A lone tyrosine, surrounded by arginines, marks this site on a bacterial MerR family transcriptional regulator. The design facing it is a 94-residue minibinder. Every structure and binding verdict here comes from computation, not experiment.

Target: MTQTLTQTPPQSLDGEAHQQTAAGEQDTEQDTAYDIAEVAALTGLTPHTLRYYERAGLVRSPRRDATGRRRYDDRDLSWLRFLTRLRSTGMPIRVVRDYVELCWAGDGNEAERLEILEAHRDVLRERLAQAQHDLEHIDLKIALYRKALP

Starting binder: SEEEKKEELKEEAIDNMVIAFYLAIEGDIPEKYKEEFDDIFDEYVNKGDAKAFIKAMKKAMKKHPEVYEALKDKIEAFKEELEEKFGMDLSDFD

In silico complex, binder last:
Amino acid sequence: MTQTLTQTPPQSLDGEAHQQTAAGEQDTEQDTAYDIAEVAALTGLTPHTLRYYERAGLVRSPRRDATGRRRYDDRDLSWLRFLTRLRSTGMPIRVVRDYVELCWAGDGNEAERLEILEAHRDVLRERLAQAQHDLEHIDLKIALYRKALP
Amino acid sequence: SEEEKKEELKEEAIDNMVIAFYLAIEGDIPEKYKEEFDDIFDEYVNKGDAKAFIKAMKKAMKKHPEVYEALKDKIEAFKEELEEKFGMDLSDFD
Repeated sequence: MTQTLTQTPPQSLDGEAHQQTAAGEQDTEQDTAYDIAEVAALTGLTPHTLRYYERAGLVRSPRRDATGRRRYDDRDLSWLRFLTRLRSTGMPIRVVRDYVELCWAGDGNEAERLEILEAHRDVLRERLAQAQHDLEHIDLKIALYRKALP
Repeated sequence: SEEEKKEELKEEAIDNMVIAFYLAIEGDIPEKYKEEFDDIFDEYVNKGDAKAFIKAMKKAMKKHPEVYEALKDKIEAFKEELEEKFGMDLSDFD
């Protein structure tokens, strides 16, 4: 199922407020257009990831120029940065898709979105706890060797 | 350049096939194994290596007989389509 992406995605986790001021100076559509390679460089994503995001419905289909090449605008870039931040927390791609579907379904599902974020927070807490446990084991080993050395 | 444009178009066509394949088969993977297969697909979208994708998929399928039974015909058809359309040598993964 492919949903039509609305122009008002959920608020980004950061940075997009700063674009509000710059957007006034970059109001001409052609001056802010990026090709796929430029977007990849600006976001740290690959063109493969960008094509996947488009086909999976995670982003709107970008405009196409007269030669058929993708042209992204600043709103597309802001949304891609938001997705990139979600992924950087280790959120599985299928969970990101579920979350994005809720965002584009419109108002009224904030509780469901919160549930997804809370579940991911619990996963992160589990990983942190495991890392702390692993560190304790290494510290015990280090202490043992320090006692054995002159 | 003209050669860079040709290569970019080929890359996109391969992406379209790999992505379409994965999206079509992900519902056949039991929930308990989906993370393992999602990681394989994540590696593809990070590197763009279709041969590595097929190799990793077949290896993971062999570990899980119910996934192997669900996907064996689909992965083989997909491999053959890549060979036919792009001349990839995938015979090592028979």

Initially, the binder's first helix lies along target H48, R51, Y52 and R55, while its second runs from target R94 past R87 to Y52 and T46. Each round tests substitutions in the parent, the best design so far. Substitutions always refer to the binder.

## Round 1: Positions 11 and 19

What does E11D/I19Q do?

Prediction: Binding is expected to be far weaker, with no reliable pose. In the parent, E11 packs against target H48 and pairs with R51, while I19 rests on target R51, Y52 and R55. A shorter acid may fall short, or a polar amide may fit poorly; the pair cannot be separated.

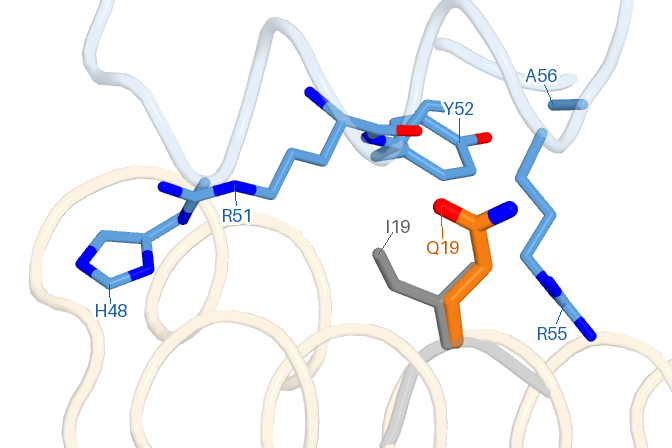
I19Q near target R51, Y52 and R55, with the old side chain gray, the new one orange and target residues blue. These views use one predicted model apiece and draw its polar contacts as dashes; some don't hold up in repeat predictions, and the text doesn't count them.

## Round 2: Positions 12 and 48

How does E12D/G48L fare?

Prediction: It underperforms badly in silico and finds no convincing placement. The parent's E12 packs on target R51 and forms a salt bridge with R70. Binder G48, in a loop, only grazes target H48. Leucine there could crowd the interface or restrict a backbone that needs glycine's freedom.

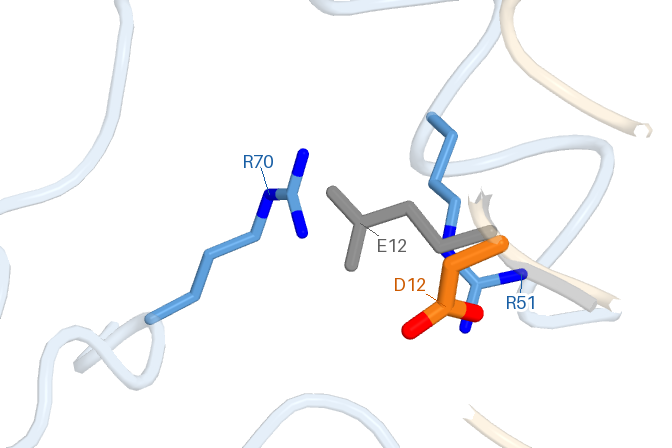
E12D with target R51 and R70.

## Round 3: Positions 11 and 15

What follows from E11D/D15N?

Prediction: The variant is much less likely to bind, by the model, and its pose is uncertain. The parent's D15 hydrogen-bonds to target H48 and, like E11, pairs with R51. Shortening one acid and neutralizing the other plausibly loosens the hold on that arginine.

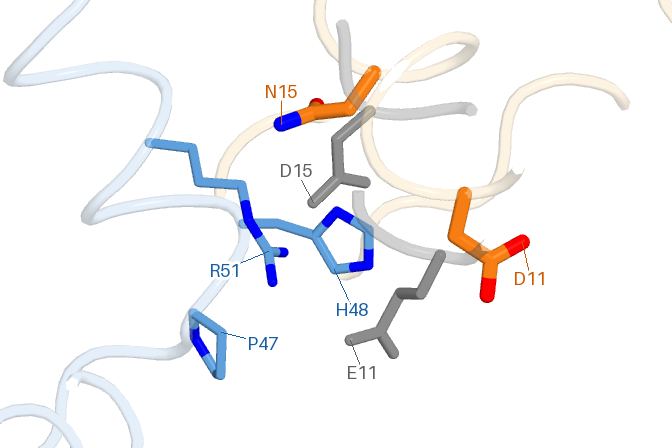
D15N and E11D beside target P47, H48 and R51.

## Round 4: Positions 5 and 26

Does K5R/E26R help or hurt?

Prediction: It is predicted to impair binding. Binder R5 gains a hydrogen bond to the backbone of target T67 but presses its positive charge against R69. Reversing the charge at 26 removes a salt bridge to target R97. Both changes seem ill suited to so basic a surface.

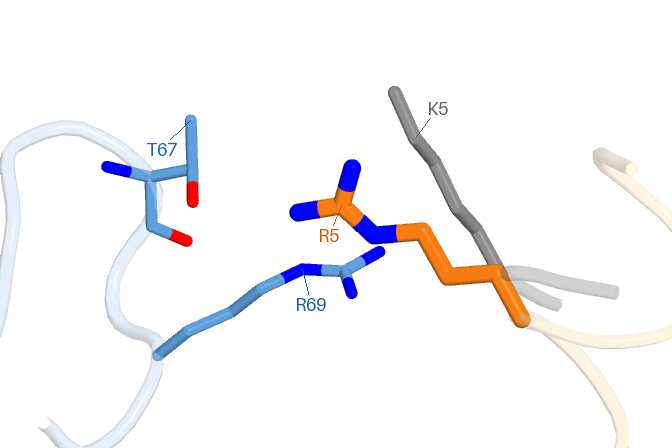
K5R with target T67 and R69.

## Round 5: Positions 12 and 42

What about E12D/D42Q?

Prediction: This pair outperforms the parent in silico and replaces it. The shorter D12 forms salt bridges with both target R51 and R70. Binder Q42 gives up a salt bridge to target R87 and packs on I93, while binder L23 meets target R55. Since E12D is tolerated here, G48L becomes the likelier cause of round 2's result.

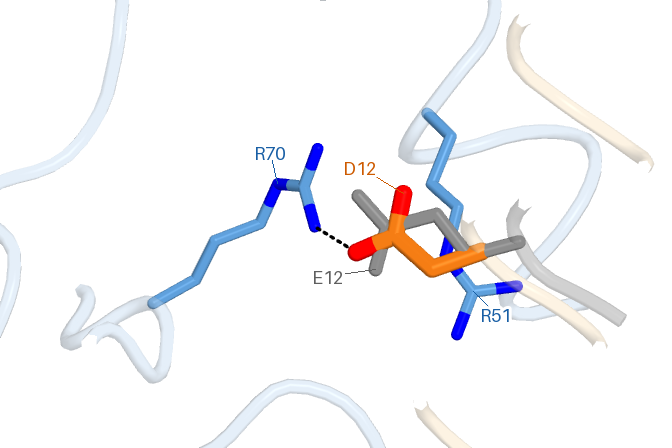
E12D alongside target R51 and R70.

## Round 6: Positions 12 and 26

How does the design respond to D12A/E26N?

Prediction: Predicted binding is far weaker, and no dependable pose emerges. Alanine cannot make D12's salt bridges to target R51 and R70, nor asparagine E26's to R97. Losing charge pairs at both ends of the first helix is a plausible explanation.

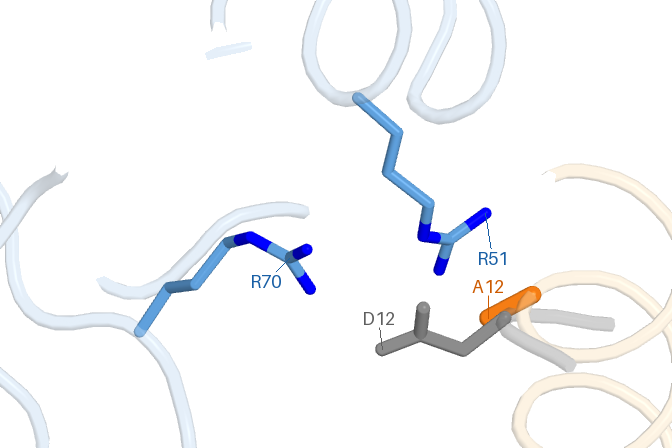
D12A with target R51 and R70.

## Round 7: Positions 20 and 34

What is the effect of A20E/K34N?

Prediction: It is predicted to weaken binding severely, leaving the pose unresolved. In the parent, A20 brushes target R55, and K34 packs on target R94 despite their like charges. Both substitutions look electrostatically sensible, so the contacts do not readily explain the loss.

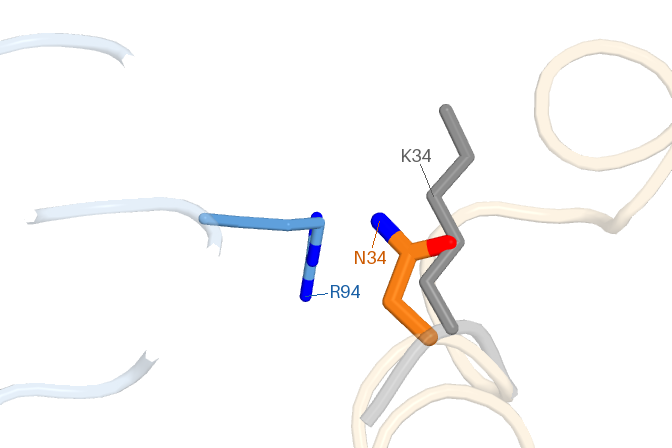
K34N next to target R94.

## Round 8: Positions 35, 41 and 45

Where does E35D/F41L/V45L leave the design?

Prediction: Predicted binding is stronger, and this becomes the parent. Binder D35 forms a salt bridge with target R94, which E35 hardly reached. Binder L41 still packs on target Y52. L45 keeps valine's packing on target H48, T49 and Y52 and the backbone hydrogen bond to T46, though not the one to T49.

Elsewhere, binder A20 and L23 settle against target R55 and A56, respectively, while Q42 leaves target I93. The gain belongs to the three substitutions together.

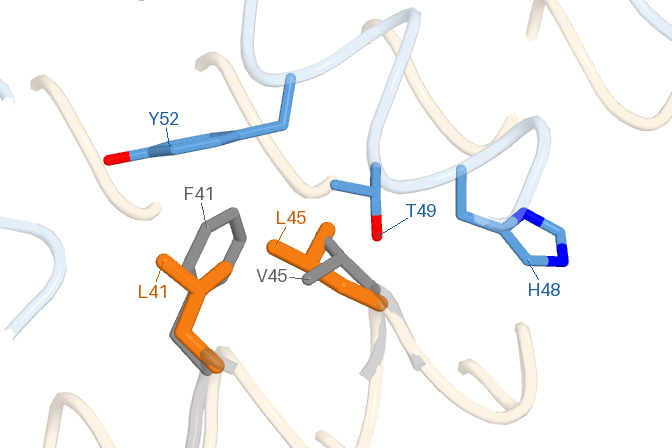
V45L and F41L with target H48, T49 and Y52.

## Round 9: Positions 15, 19 and 47

What happens with D15Y/I19F/K47Y?

Prediction: The model finds binding much less likely and offers no trustworthy pose. Tyrosine removes the charge that D15 presents to target R51, and phenylalanine adds bulk where I19 already meets target Y52. Binder K47 only skims target H48. Crowding and the lost salt bridge may both contribute.

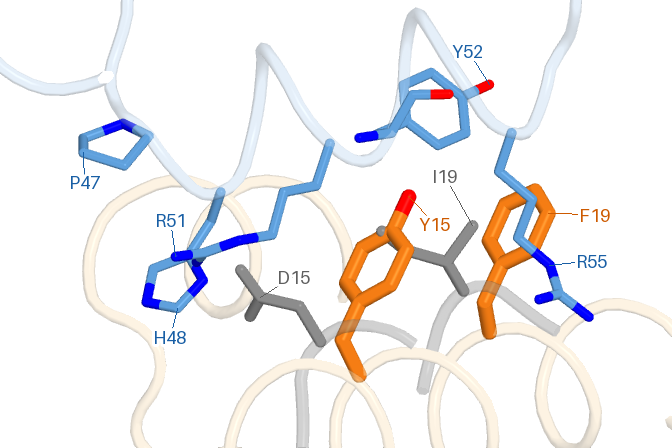
D15Y and I19F near target H48, R51, Y52 and R55.

## Round 10: Positions 42 and 46

How does Q42E/N46R compare?

Prediction: Predicted binding is essentially unchanged, so the parent stays. Q42, which now hydrogen-bonds to target R87, becomes a glutamate that forms a salt bridge there and packs on I93. Binder position 46 hardly touches target T46 either way. The new salt bridge brings no net gain in this pairing.

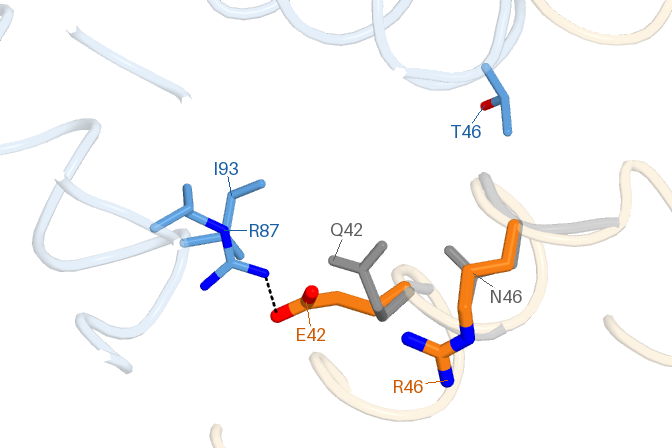
Q42E and N46R with target T46, R87 and I93.

## Round 11: Positions 16 and 45

What comes of N16E/L45I?

Prediction: It underperforms the parent in silico. Binder E16 gains packing and a salt bridge with target R55, but binder A20 loses its contact there. I45 keeps leucine's packing partners and restores the backbone hydrogen bond to target T49. These contacts do not account for the decline, though side-chain shape at 45 may matter.

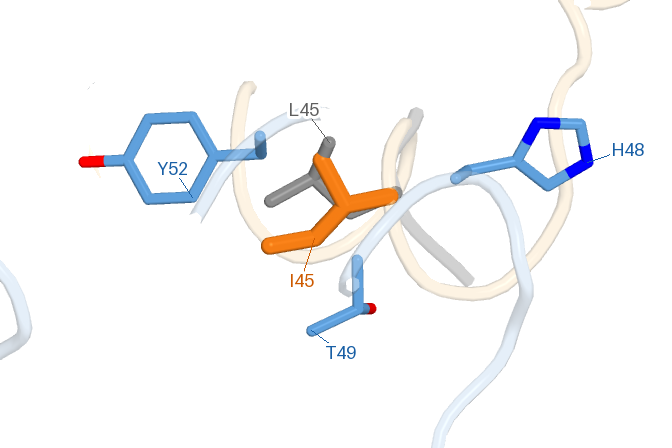
L45I against target H48, T49 and Y52.

## Round 12: Positions 15 and 45

What does D15F/L45R bring?

Prediction: Binding is predicted to be drastically impaired, with no credible pose. Phenylalanine cannot reproduce D15's polar bonds to target H48 and R51. Arginine puts a long, charged side chain where L45 nestles against target H48, T49 and Y52. Either could be enough.

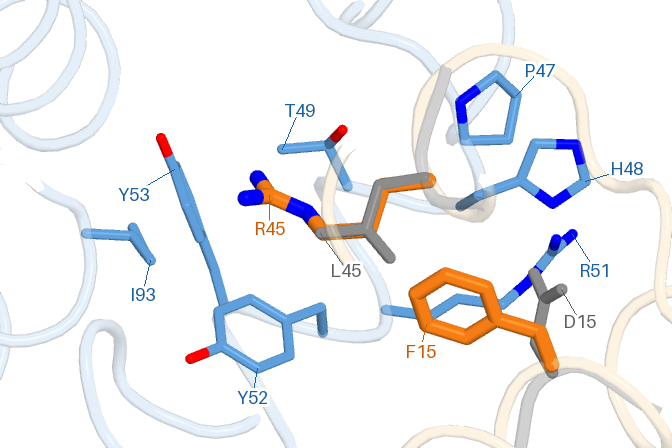
L45R and D15F among target H48, T49, R51 and Y52.

## Round 13: Positions 8 and 34

Is E8Y/K34E a gain or a loss?

Prediction: Predicted binding is much weaker. Tyrosine abandons the salt bridge between the parent's E8 and target R69, and scarcely reaches R51. Binder E34 packs on target P92 and R94 without forming a salt bridge. Although some contacts appear elsewhere, binder E11 loses its salt bridge to target R51 and D12 its packing there, suggesting that the first helix is less well anchored.

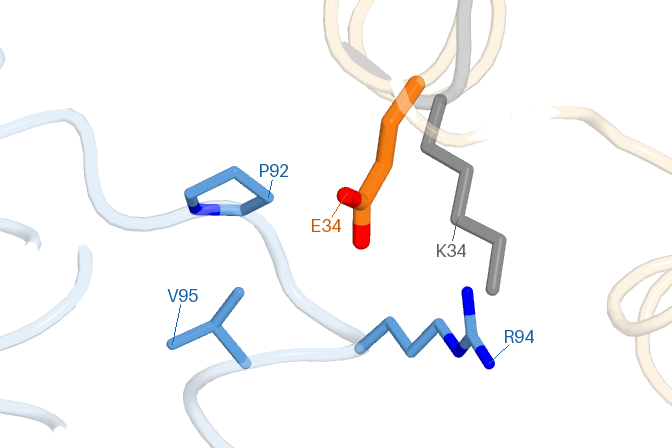
K34E with target P92, R94 and V95.

## Round 14: Positions 42 and 45

How does Q42L/L45V perform?

Prediction: By the model, it is less likely to bind. Binder L42 trades the hydrogen bond to target R87 for packing on I93. V45 regains the backbone bond to target T49, as I45 did. Both variants underperform, hinting that leucine suits this spot better than a beta-branched residue, though neither isolates that change.

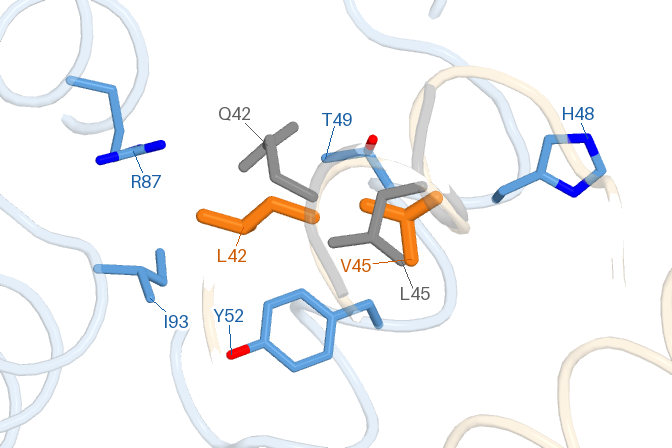
L45V and Q42L near target T49, Y52, R87 and I93.

## Round 15: Positions 16 and 19

What results from N16E/I19A?

Prediction: It performs about as well as the parent in silico and is not kept. Binder E16 again pairs with target R55 as A20 loses contact. A19 still touches target Y52 and R55 but not R51, and binder D12 loses its R51 salt bridge. Binder L23 now reaches target Y52, so isoleucine's bulk appears dispensable.

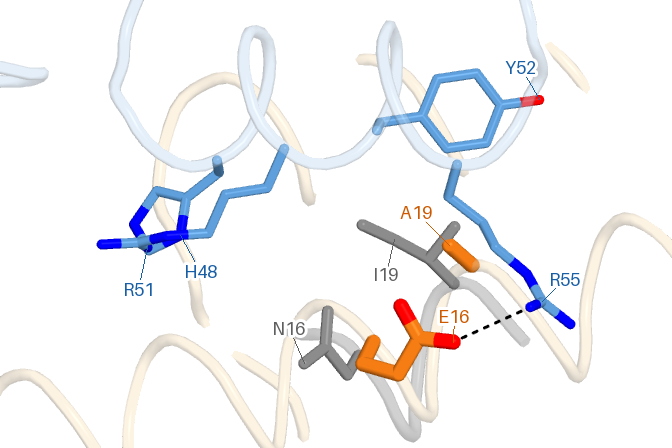
I19A and N16E with target R51, Y52 and R55.

## Round 16: Positions 19 and 38

What difference does I19S/D38E make?

Prediction: It is predicted to strengthen binding and is kept. Like alanine, S19 touches target Y52 and R55, with binder L23 also packing on Y52. The longer E38 retains aspartate's contact with target I93 and salt bridge to R94, adding packing on P92 and hydrogen bonds to the backbone of I93 and R94. That reach may explain the gain, but E38 is never tested alone.

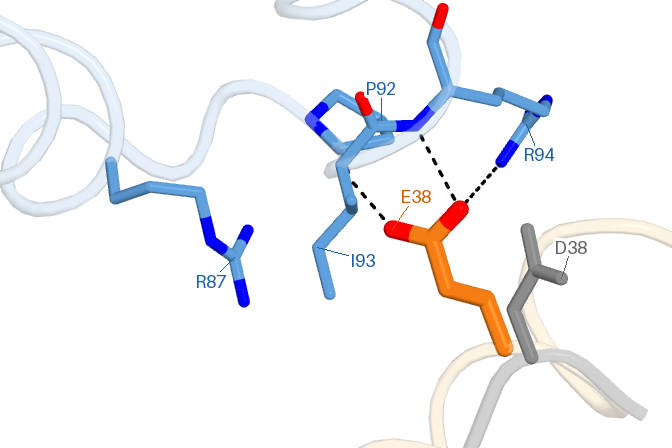
D38E beside target R87, P92, I93 and R94.

## What the target wants

The best design carries E12D/I19S/E35D/D38E/F41L/D42Q/V45L. It far outperforms the starting binder in silico, with a confidently modelled interface.

Final binder: SEEEKKEELKEDAIDNMVSAFYLAIEGDIPEKYKDEFEDILQEYLNKGDAKAFIKAMKKAMKKHPEVYEALKDKIEAFKEELEEKFGMDLSDFD

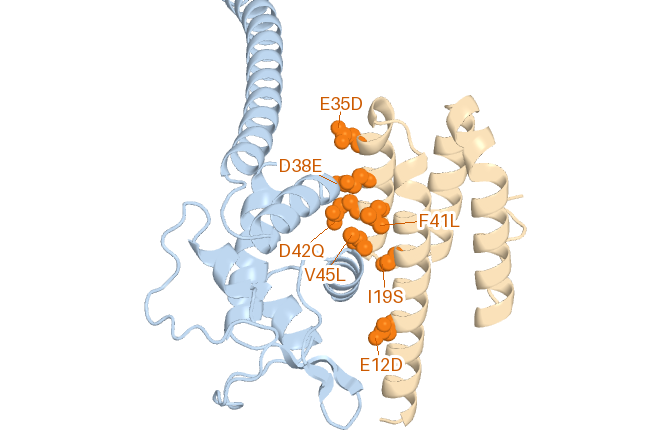
The final complex, with the target pale blue, the binder pale orange and side chains that differ from the start as orange spheres.

The predictions favor acids of suitable length facing the target's arginines. On the binder's first helix, E11, D12 and D15 surround target R51, with D12 also reaching R70, while E8 meets R69 and E26 meets R97. On the second, E31, D35 and E38 gather around target R94, and glutamine or glutamate at 42 meets R87.

Around target Y52, they favor leucines at binder 23, 41 and 45, with room for a small residue at 19.

They disfavor variants that strip the first helix of its acids, put positive charge near the arginines or at 45, or add bulk at 15, 19 or 48. Extra acid is no guarantee either, as the variants at 16, 20 and 34 show. Because substitutions always come in groups, each single-position preference remains an inference.